Researcher: The target is a thiamine-binding protein domain-containing protein from Actinomycetota, or possibly one domain of it: MARLDFTVEPFHEGRPGAHVTAPVDALSERGVEVDFGAFGTSCEIDPDALPEAIADVVRAAFANGATRLTIEVAGGDGESA

The starting binder is an antibody Fv: VH: QVQLQESGPGLVKPSETLSLTCTVSGFPVSKITVHWVRQAPGKGLEWLGVIYKTGNTNYNTPFTSRLTISVDTSKNQFSLKLSSVTAADTAVYYCARNRRLAFDHWGQGTLVTVSS VL: EIVLTQSPDFQSVTPKEKVTITCRASQSVDIFLHWYQQKPDQSPKLLIKHVSELESGIPSRFSGSGSGTDFTLTINSLEAEDAATYYCQQSLRRPWTFGQGTKLEIK

Folding the sequences together gives this model.
């Protein structure tokens, strides 16, 4: 599994807006569960699905008022014994 | 405007398989995600499962051995099969569209009674 | 599995009063907590998504608050048509789960 982390601007104190929740919804429609925390959103994704998942996140964020999206991806080791 | 409509047999005998369809109009099933939820008479709501855009499914734990959720894009339908039913499976069954991580559209529900 | 516990299970209420229903999650669901209204013989109807985002067409007397594990649905100035059962639901972790429901009746 690869790790996908992203943050979406602008930040709103308290409640995140649609520009933050819409990317999470897009990942959910792929069966991806996220960790939603102080440093943004993180999840694990099959490396083969990663390009399409990133495209969905980018599309959802900017369609819903994002002004900046920061994405970090890290290759997974897979599971090693 | 998306519309969802469940249909099914109404009455099913114990040990048999319950089969339901959710017919979608106003939007292609390839573009939406529908979950199945049921409600026993006088009881609360119970999430059953989902089929994702990937074709993968996720089922609530008690149903993993008995539940099959599928999609037929040519008929624009979702389907649910629940095998080996008992009286505990008597409920109103709903299909509900997930959008923005909430169920914003529900079918009218279909009652399935499991009775000898 | 994340258990949602609502309080109260049942409440008989007077019109025009403020009603508060709580939902507590067994672990954090962050903001992925939603509220539904279900009237007798009807399908559930989405009222509020993401804790406090009012669904289109829902009267402004409904509001939601909270985060993490403790959430509240508030009905300011209750009306007769608000007699229904109310459910909270989380969508952060599979299996998605509902609270047991809170039934409101009008005195």
């Amino acid at each position: 599994m690869a790790r996908l982390d992203f943050t979406v601007e602008p930040f709103h104190e308290g409640r995140p807006g649609a520009h933050v929740t819409a990317p999470v919804d897009a990942l959910s429609e792929r069966g991806v569960e996220v960790d939603f925390g102080a440093f943004g959103t993180s999840c694990e994704i099959d490396p083969d699905a990663l390009p399409e998942a990133i495209a969905d996140v980018v599309r959802a964020a900017f369609a819903n008022g994002a002004t900046r999206l920061t994405i970090e991806v890290a290759g997974g080791d897979g599971e090693s014994a | 405007q998306v519309q969802l409509q469940e249909s099914g047999p109404g009455l099913v005998k114990p040990s048999e398989t319950l089969s339901l369809t959710c017919t979608v109009s106003g939007f292609p099933v390839s573009k939406i995600t529908v979950h199945w939820v049921r409600q026993a008479p006088g009881k609360g709501l119970e999430w059953l499962g989902v089929i994702y855009k990937t074709g993968n499914t996720n089922y609530n734990t008690p149903f993993t051995s008995r539940l099959t959720i599928s999609v037929d894009t040519s008929k624009n339908q979702f389907s649910l099969k629940l095998s080996s039913v008992t009286a505990a499976d008597t409920a109103v069954y709903y299909c509900a569209r997930n959008r923005r991580l909430a169920f914003d559209h529900w079918g009218q529900g279909t009652l399935v009674t499991v009775s000898s | 599995e994340i258990v949602l516990t609502q309080s109260p299970d049942f409440q008989s209420v007077t019109p025009k009063e403020k009603v508060t229903i709580t939902c507590r999650a067994s672990q954090s669901v962050d903001i992925f907590l939603h509220w539904y209204q279900q009237k007798p013989d009807q399908s559930p109807k989405l009222l509020i998504k993401h804790v406090s985002e009012l669904e289109s067409g829902i009267p402004s007397r409904f509001s939601g608050s909270g985060s993490g594990t403790d959430f509240t649905l508030t009905i300011n100035s209750l009306e007769a048509e608000d007699a229904a059962t109310y459910y909270c639901q989380q969508s952060l972790r599979r299996p998605w789960t509902f609270g047991q429901g809170t039934k409101l009746e009008i005195k």

How does it sit?

Modeller: The structures and effects on binding are a prediction model's guesses, presumably sensible but unmeasured. H: and L: mark the heavy and light chains, target residues have no prefix, and numbering is sequential along each chain.

The heavy chain meets a target helix, with H:Arg100, H:Leu101 and H:Lys53 spanning Thr21 to Glu29. The light chain mainly covers the following loop, where L:Phe32 lies against Phe36, and L:Arg93 and L:Arg94 pair with Asp35 and Glu33.

Researcher: What does the first trial, H:Lys53→Ile, do?

Modeller: The lysine rests against Glu29 and forms a salt bridge with it. Replacing it is predicted to be harmless, without a gain, so the starting design remains the incumbent, the best so far. Isoleucine still touches Glu29, and their backbones share a hydrogen bond, suggesting that this salt bridge is dispensable.

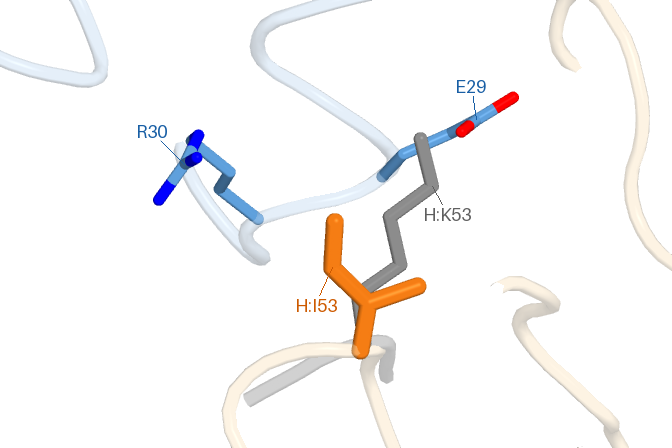
H:Lys53→Ile beside Glu29 and Arg30, with the old side chain gray, the new one orange and target residues blue. Here and below, any dashes link polar atoms that lie close in one sampled model; only those that persist from model to model count as bonds in the text.

Researcher: And L:Arg93→Ser?

Modeller: This arginine makes a salt bridge with Asp35 and a hydrogen bond to the Val34 backbone. The substitution is computed to be unfavorable. Serine only grazes Glu33, probably being too short for either interaction, and H:Leu101 also loses touch with Ser28.

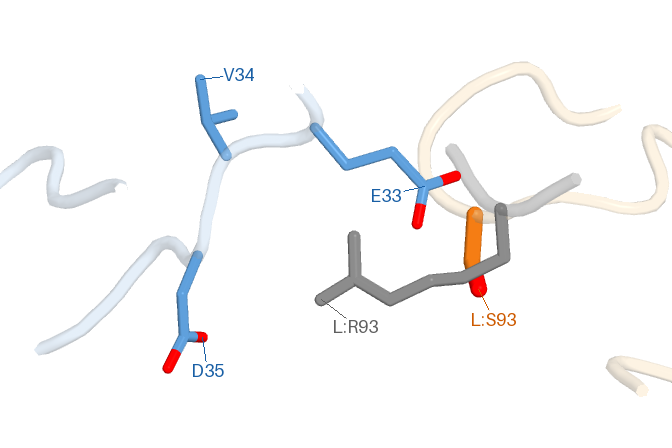
L:Arg93→Ser with target Glu33, Val34 and Asp35.

Researcher: What about H:Arg100→Phe, in CDR-H3?

Modeller: The arginine hydrogen-bonds to Thr21 and, through its backbone, to Asp25. Phenylalanine is predicted to be helpful and joins the incumbent. It keeps the backbone bond and settles against Ala22, so this nonpolar patch of helix may suit a ring better than a charged group.

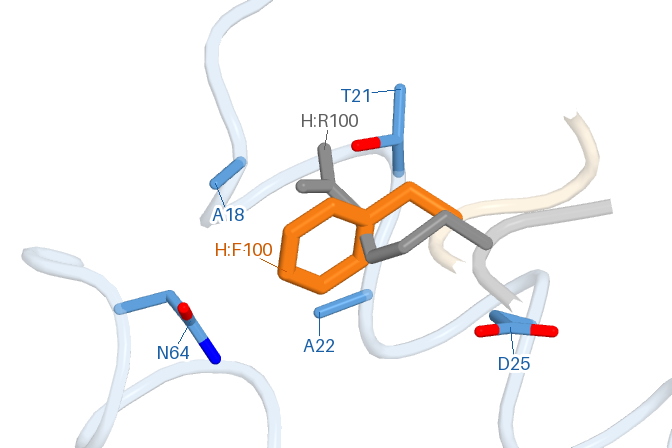
H:Arg100→Phe with target Ala18, Thr21, Ala22 and Asp25.

Researcher: How does L:Arg94→Leu fare?

Modeller: The arginine holds Glu33 by packing, a salt bridge and a backbone hydrogen bond, and also bonds to the Gly31 backbone. The change is predicted to be harmful. Only the backbone bond to Glu33 survives, presumably because a hydrocarbon side chain offers neither charge nor hydrogen-bond donors.

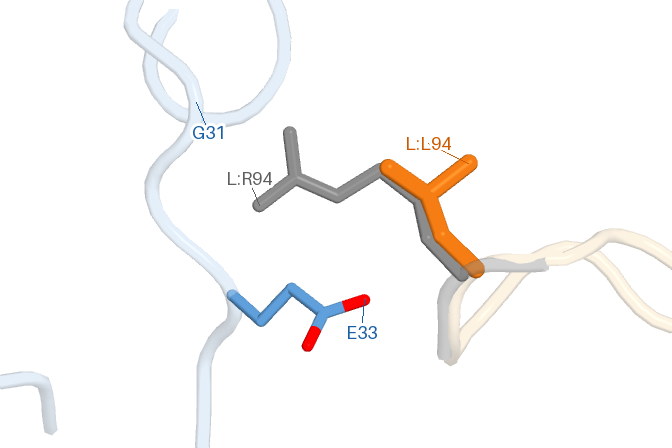
L:Arg94→Leu with target Gly31 and Glu33.

Researcher: What happens with H:Leu101→Val?

Modeller: Leucine lies across Val24, Asp25 and Ser28. Valine is computed to be unfavorable here. It engages only Asp25, by packing and a backbone hydrogen bond. One carbon shorter, it seems unable to span the turn of helix.

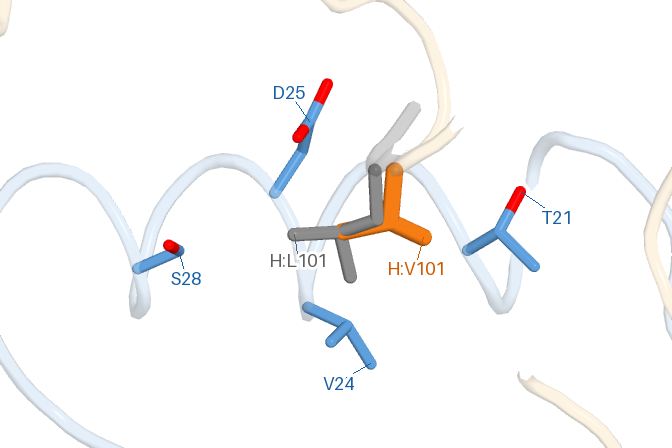
H:Leu101→Val with target Thr21, Val24, Asp25 and Ser28.

Researcher: And L:Asp30→Glu, in CDR-L1?

Modeller: The aspartate sits against Phe36. Lengthening it is computed to be favorable, and the incumbent now carries L:Glu30 alongside H:Phe100. Glutamate touches the same residue with the same charge, so the contacts leave the gain unexplained.

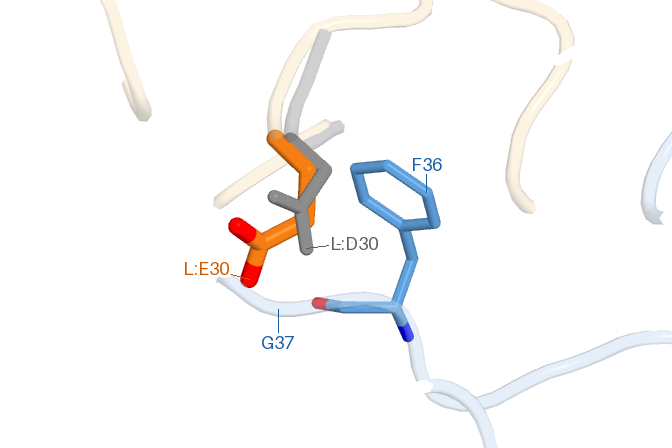
L:Asp30→Glu with target Phe36 and Gly37.

Researcher: What does H:Asn98→Arg do?

Modeller: In the incumbent, this asparagine hydrogen-bonds to Asp25 and Glu29. The substitution is computed to be neutral and is not kept. Arginine forms a salt bridge with Asp25, bonds to Ser28 and leans on Ser28 and Glu29. Those gains may be offset by the lost Glu29 bond and the cost of confining a long side chain.

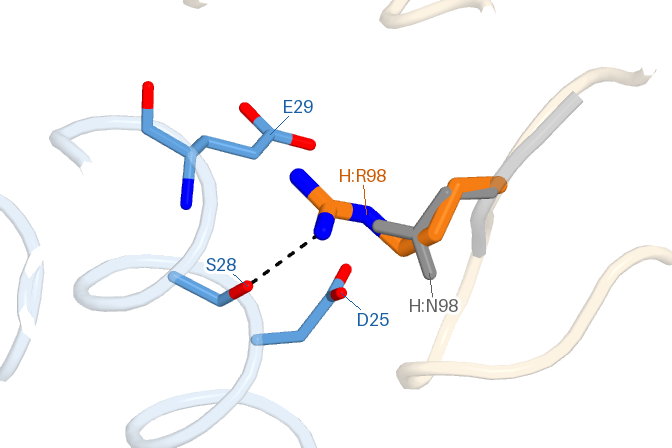
H:Asn98→Arg with target Asp25, Ser28 and Glu29.

Researcher: And next door, H:Arg99→Asn?

Modeller: That arginine only brushes Asp25. Asparagine is predicted to be harmless, though the incumbent stands. Its contact is just as faint, which suggests that this side chain contributes little to the interface.

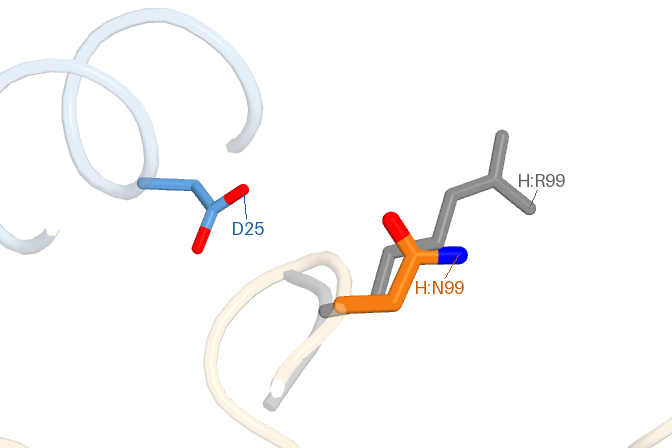
H:Arg99→Asn with target Asp25.

Researcher: How about L:Phe32→Ile?

Modeller: The ring touches both Val24 on the helix and Phe36 on the loop. Exchanging it is predicted to be harmful. Isoleucine reaches only Phe36, while H:Leu101 loses Ser28 and L:Ile31 loses Phe36. The broad ring probably supports a whole hydrophobic cluster that a smaller, branched group cannot fill.

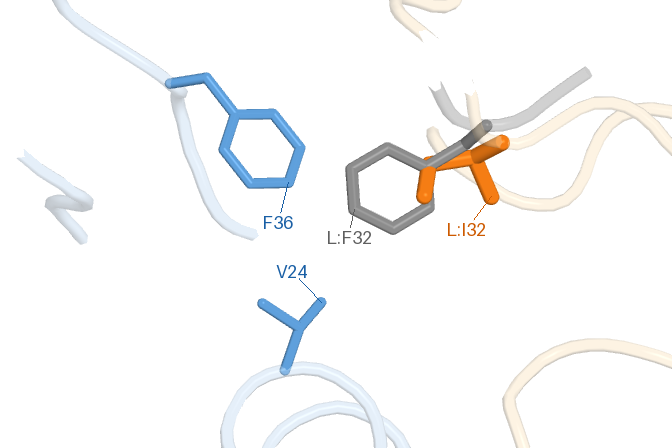
L:Phe32→Ile with target Val24 and Phe36.

Researcher: What comes of L:Arg94→Lys?

Modeller: The arginine, as before, links Glu33 and the Gly31 backbone. Lysine is computed to be unfavorable. Like leucine, it retains only the backbone bond to Glu33. Positive charge alone appears insufficient, and arginine's flat tip, with several donors, is likely what engages both partners.

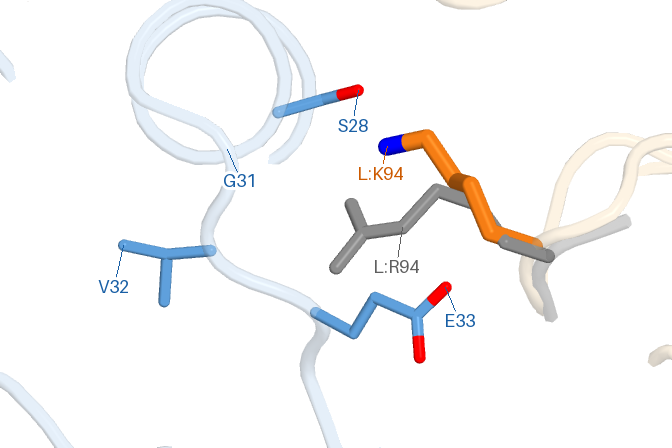
L:Arg94→Lys with target Ser28, Gly31, Val32 and Glu33.

Researcher: And L:Glu30→Tyr?

Modeller: The glutamate rests on Phe36. This substitution is predicted to be very harmful, so glutamate stays. Tyrosine still touches Phe36 and even adds a hydrogen bond to its backbone, so the contacts do not account for the drop. Extra bulk or the lost negative charge could be responsible.

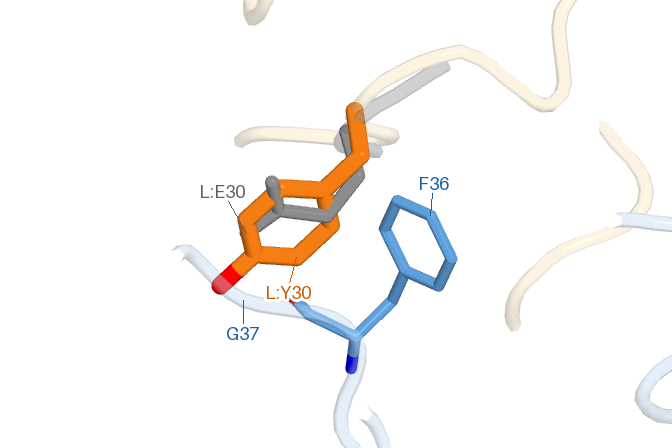
L:Glu30→Tyr with target Phe36 and Gly37.

Researcher: What about H:Asn98→Gln?

Modeller: Asparagine's hydrogen bonds go to Asp25 and Glu29. Glutamine is predicted to be helpful and enters the incumbent. It bonds to Asp25 and Ser28 while lying against Glu29. One extra methylene plausibly places the amide better without bringing arginine's bulk.

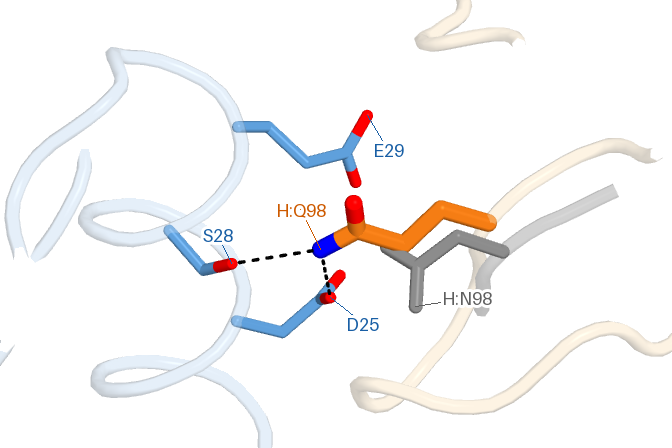
H:Asn98→Gln with target Asp25, Ser28 and Glu29.

Researcher: How does H:Asn56→Ser, in CDR-H2, turn out?

Modeller: The asparagine has no consistent contact with the target. The swap is computed to be neutral and is not carried forward. Serine finds no lasting partner either, so the position probably lies outside the interface.

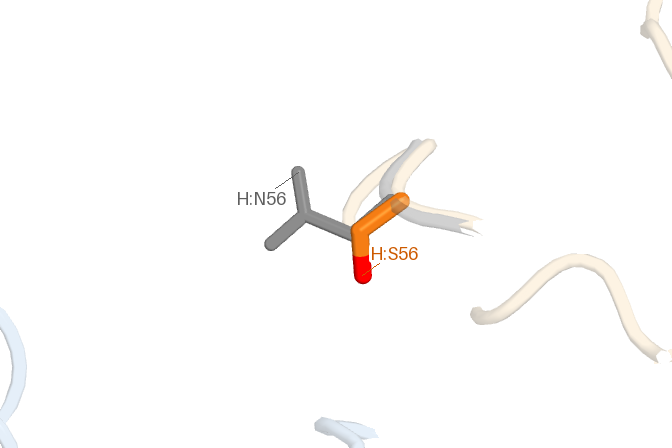
H:Asn56→Ser, with no target residue near enough to draw.

Researcher: And H:Thr54→Glu?

Modeller: Threonine leans on Arg30. Glutamate is predicted to be harmless but no better, leaving the incumbent unchanged. It gains a salt bridge with Arg30 while approaching the target's Glu52, so attraction and repulsion may cancel.

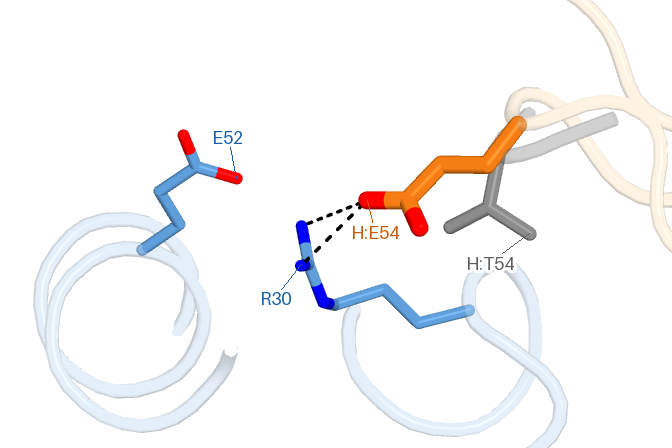
H:Thr54→Glu with target Arg30 and Glu52.

Researcher: What does H:Tyr52→Thr do?

Modeller: The tyrosine covers Ser28, Glu29, Arg30 and Gly31, where the helix ends. Its replacement is computed to be unfavorable. Threonine touches only Glu29, bonding to its backbone. L:Arg94 gains a bond to the Ser28 backbone, but H:Thr33 and H:Lys53 each lose one to Glu29, and H:Leu101 parts from Ser28. The ring seems both to cover surface and to keep its neighbors seated.

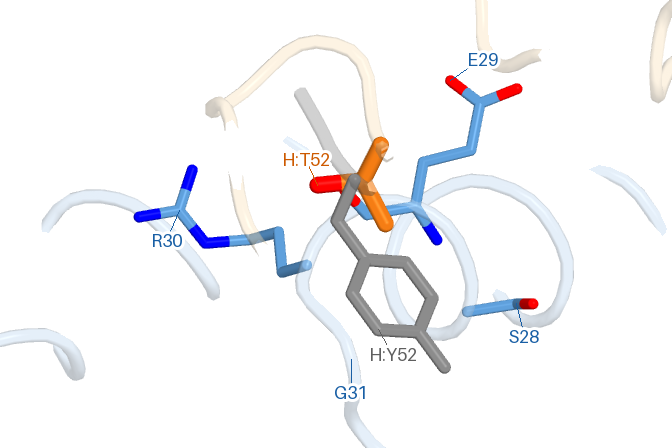
H:Tyr52→Thr with target Ser28, Glu29, Arg30 and Gly31.

Researcher: And H:Gln98→Tyr?

Modeller: Glutamine bonds to Asp25 and Ser28 and touches Glu29. Tyrosine is computed to be strongly unfavorable. Only the Ser28 bond remains, H:Thr33 loses packing and a hydrogen bond with Glu29, and H:Tyr52 loses Ser28. A rigid ring probably crowds a polar site where even the long arginine can bend to fit.

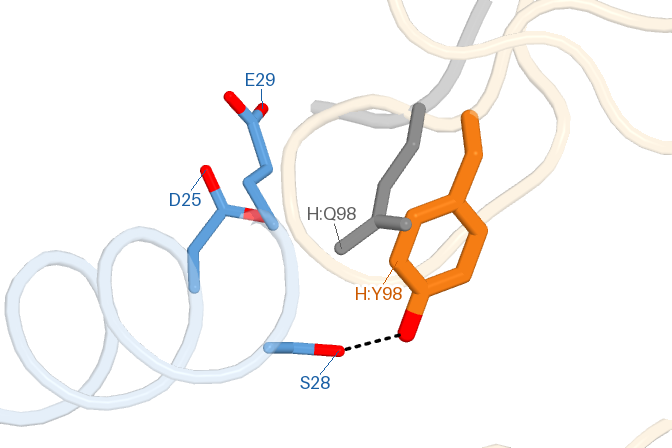
H:Gln98→Tyr with target Asp25, Ser28 and Glu29.

Researcher: Which design is best overall?

Modeller: It is H:Asn98→Gln/H:Arg100→Phe/L:Asp30→Glu. Together these substitutions are predicted to be very helpful relative to the start, and the interface is modelled with confidence. Its sequence is: VH: QVQLQESGPGLVKPSETLSLTCTVSGFPVSKITVHWVRQAPGKGLEWLGVIYKTGNTNYNTPFTSRLTISVDTSKNQFSLKLSSVTAADTAVYYCARQRFLAFDHWGQGTLVTVSS VL: EIVLTQSPDFQSVTPKEKVTITCRASQSVEIFLHWYQQKPDQSPKLLIKHVSELESGIPSRFSGSGSGTDFTLTINSLEAEDAATYYCQQSLRRPWTFGQGTKLEIK

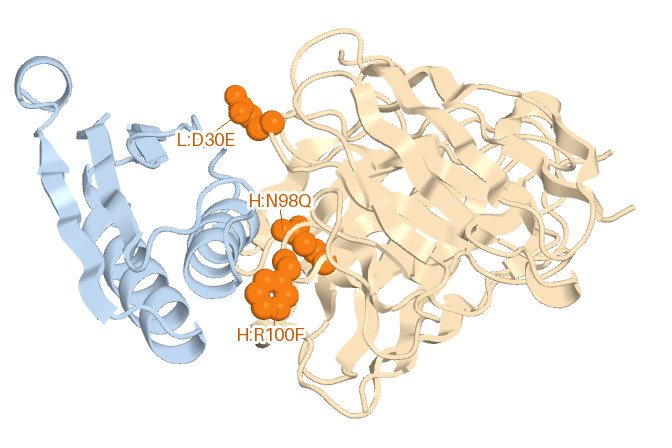
The whole final complex, with the target pale blue, the binder pale orange and side chains that differ from the start as orange spheres.

Researcher: So what does this target want from a binder?

Modeller: Along the helix, the predictions favor nonpolar cover around a well-fitted polar residue. H:Phe100 lies over Ala18 and Ala22, H:Leu101 reaches from Val24 to Ser28, and H:Tyr52 covers the helix end. Among them, H:Gln98 offers a flexible amide to Asp25 and Ser28.

Along the loop, they favor L:Arg93 and L:Arg94, each engaging an acidic side chain and the target backbone. They also prefer the ring of L:Phe32 between Val24 and Phe36, and L:Glu30 nearby, for less clear reasons.

H:Lys53, H:Thr54, H:Asn56 and H:Arg99 each tolerate the one substitution tried, and the added salt bridges bring no predicted gain. The predictions argue against shrinking H:Tyr52, H:Leu101 or L:Phe32, against replacing L:Arg93 or L:Arg94, the latter even with lysine, and most strongly against tyrosine in place of H:Gln98 or L:Glu30.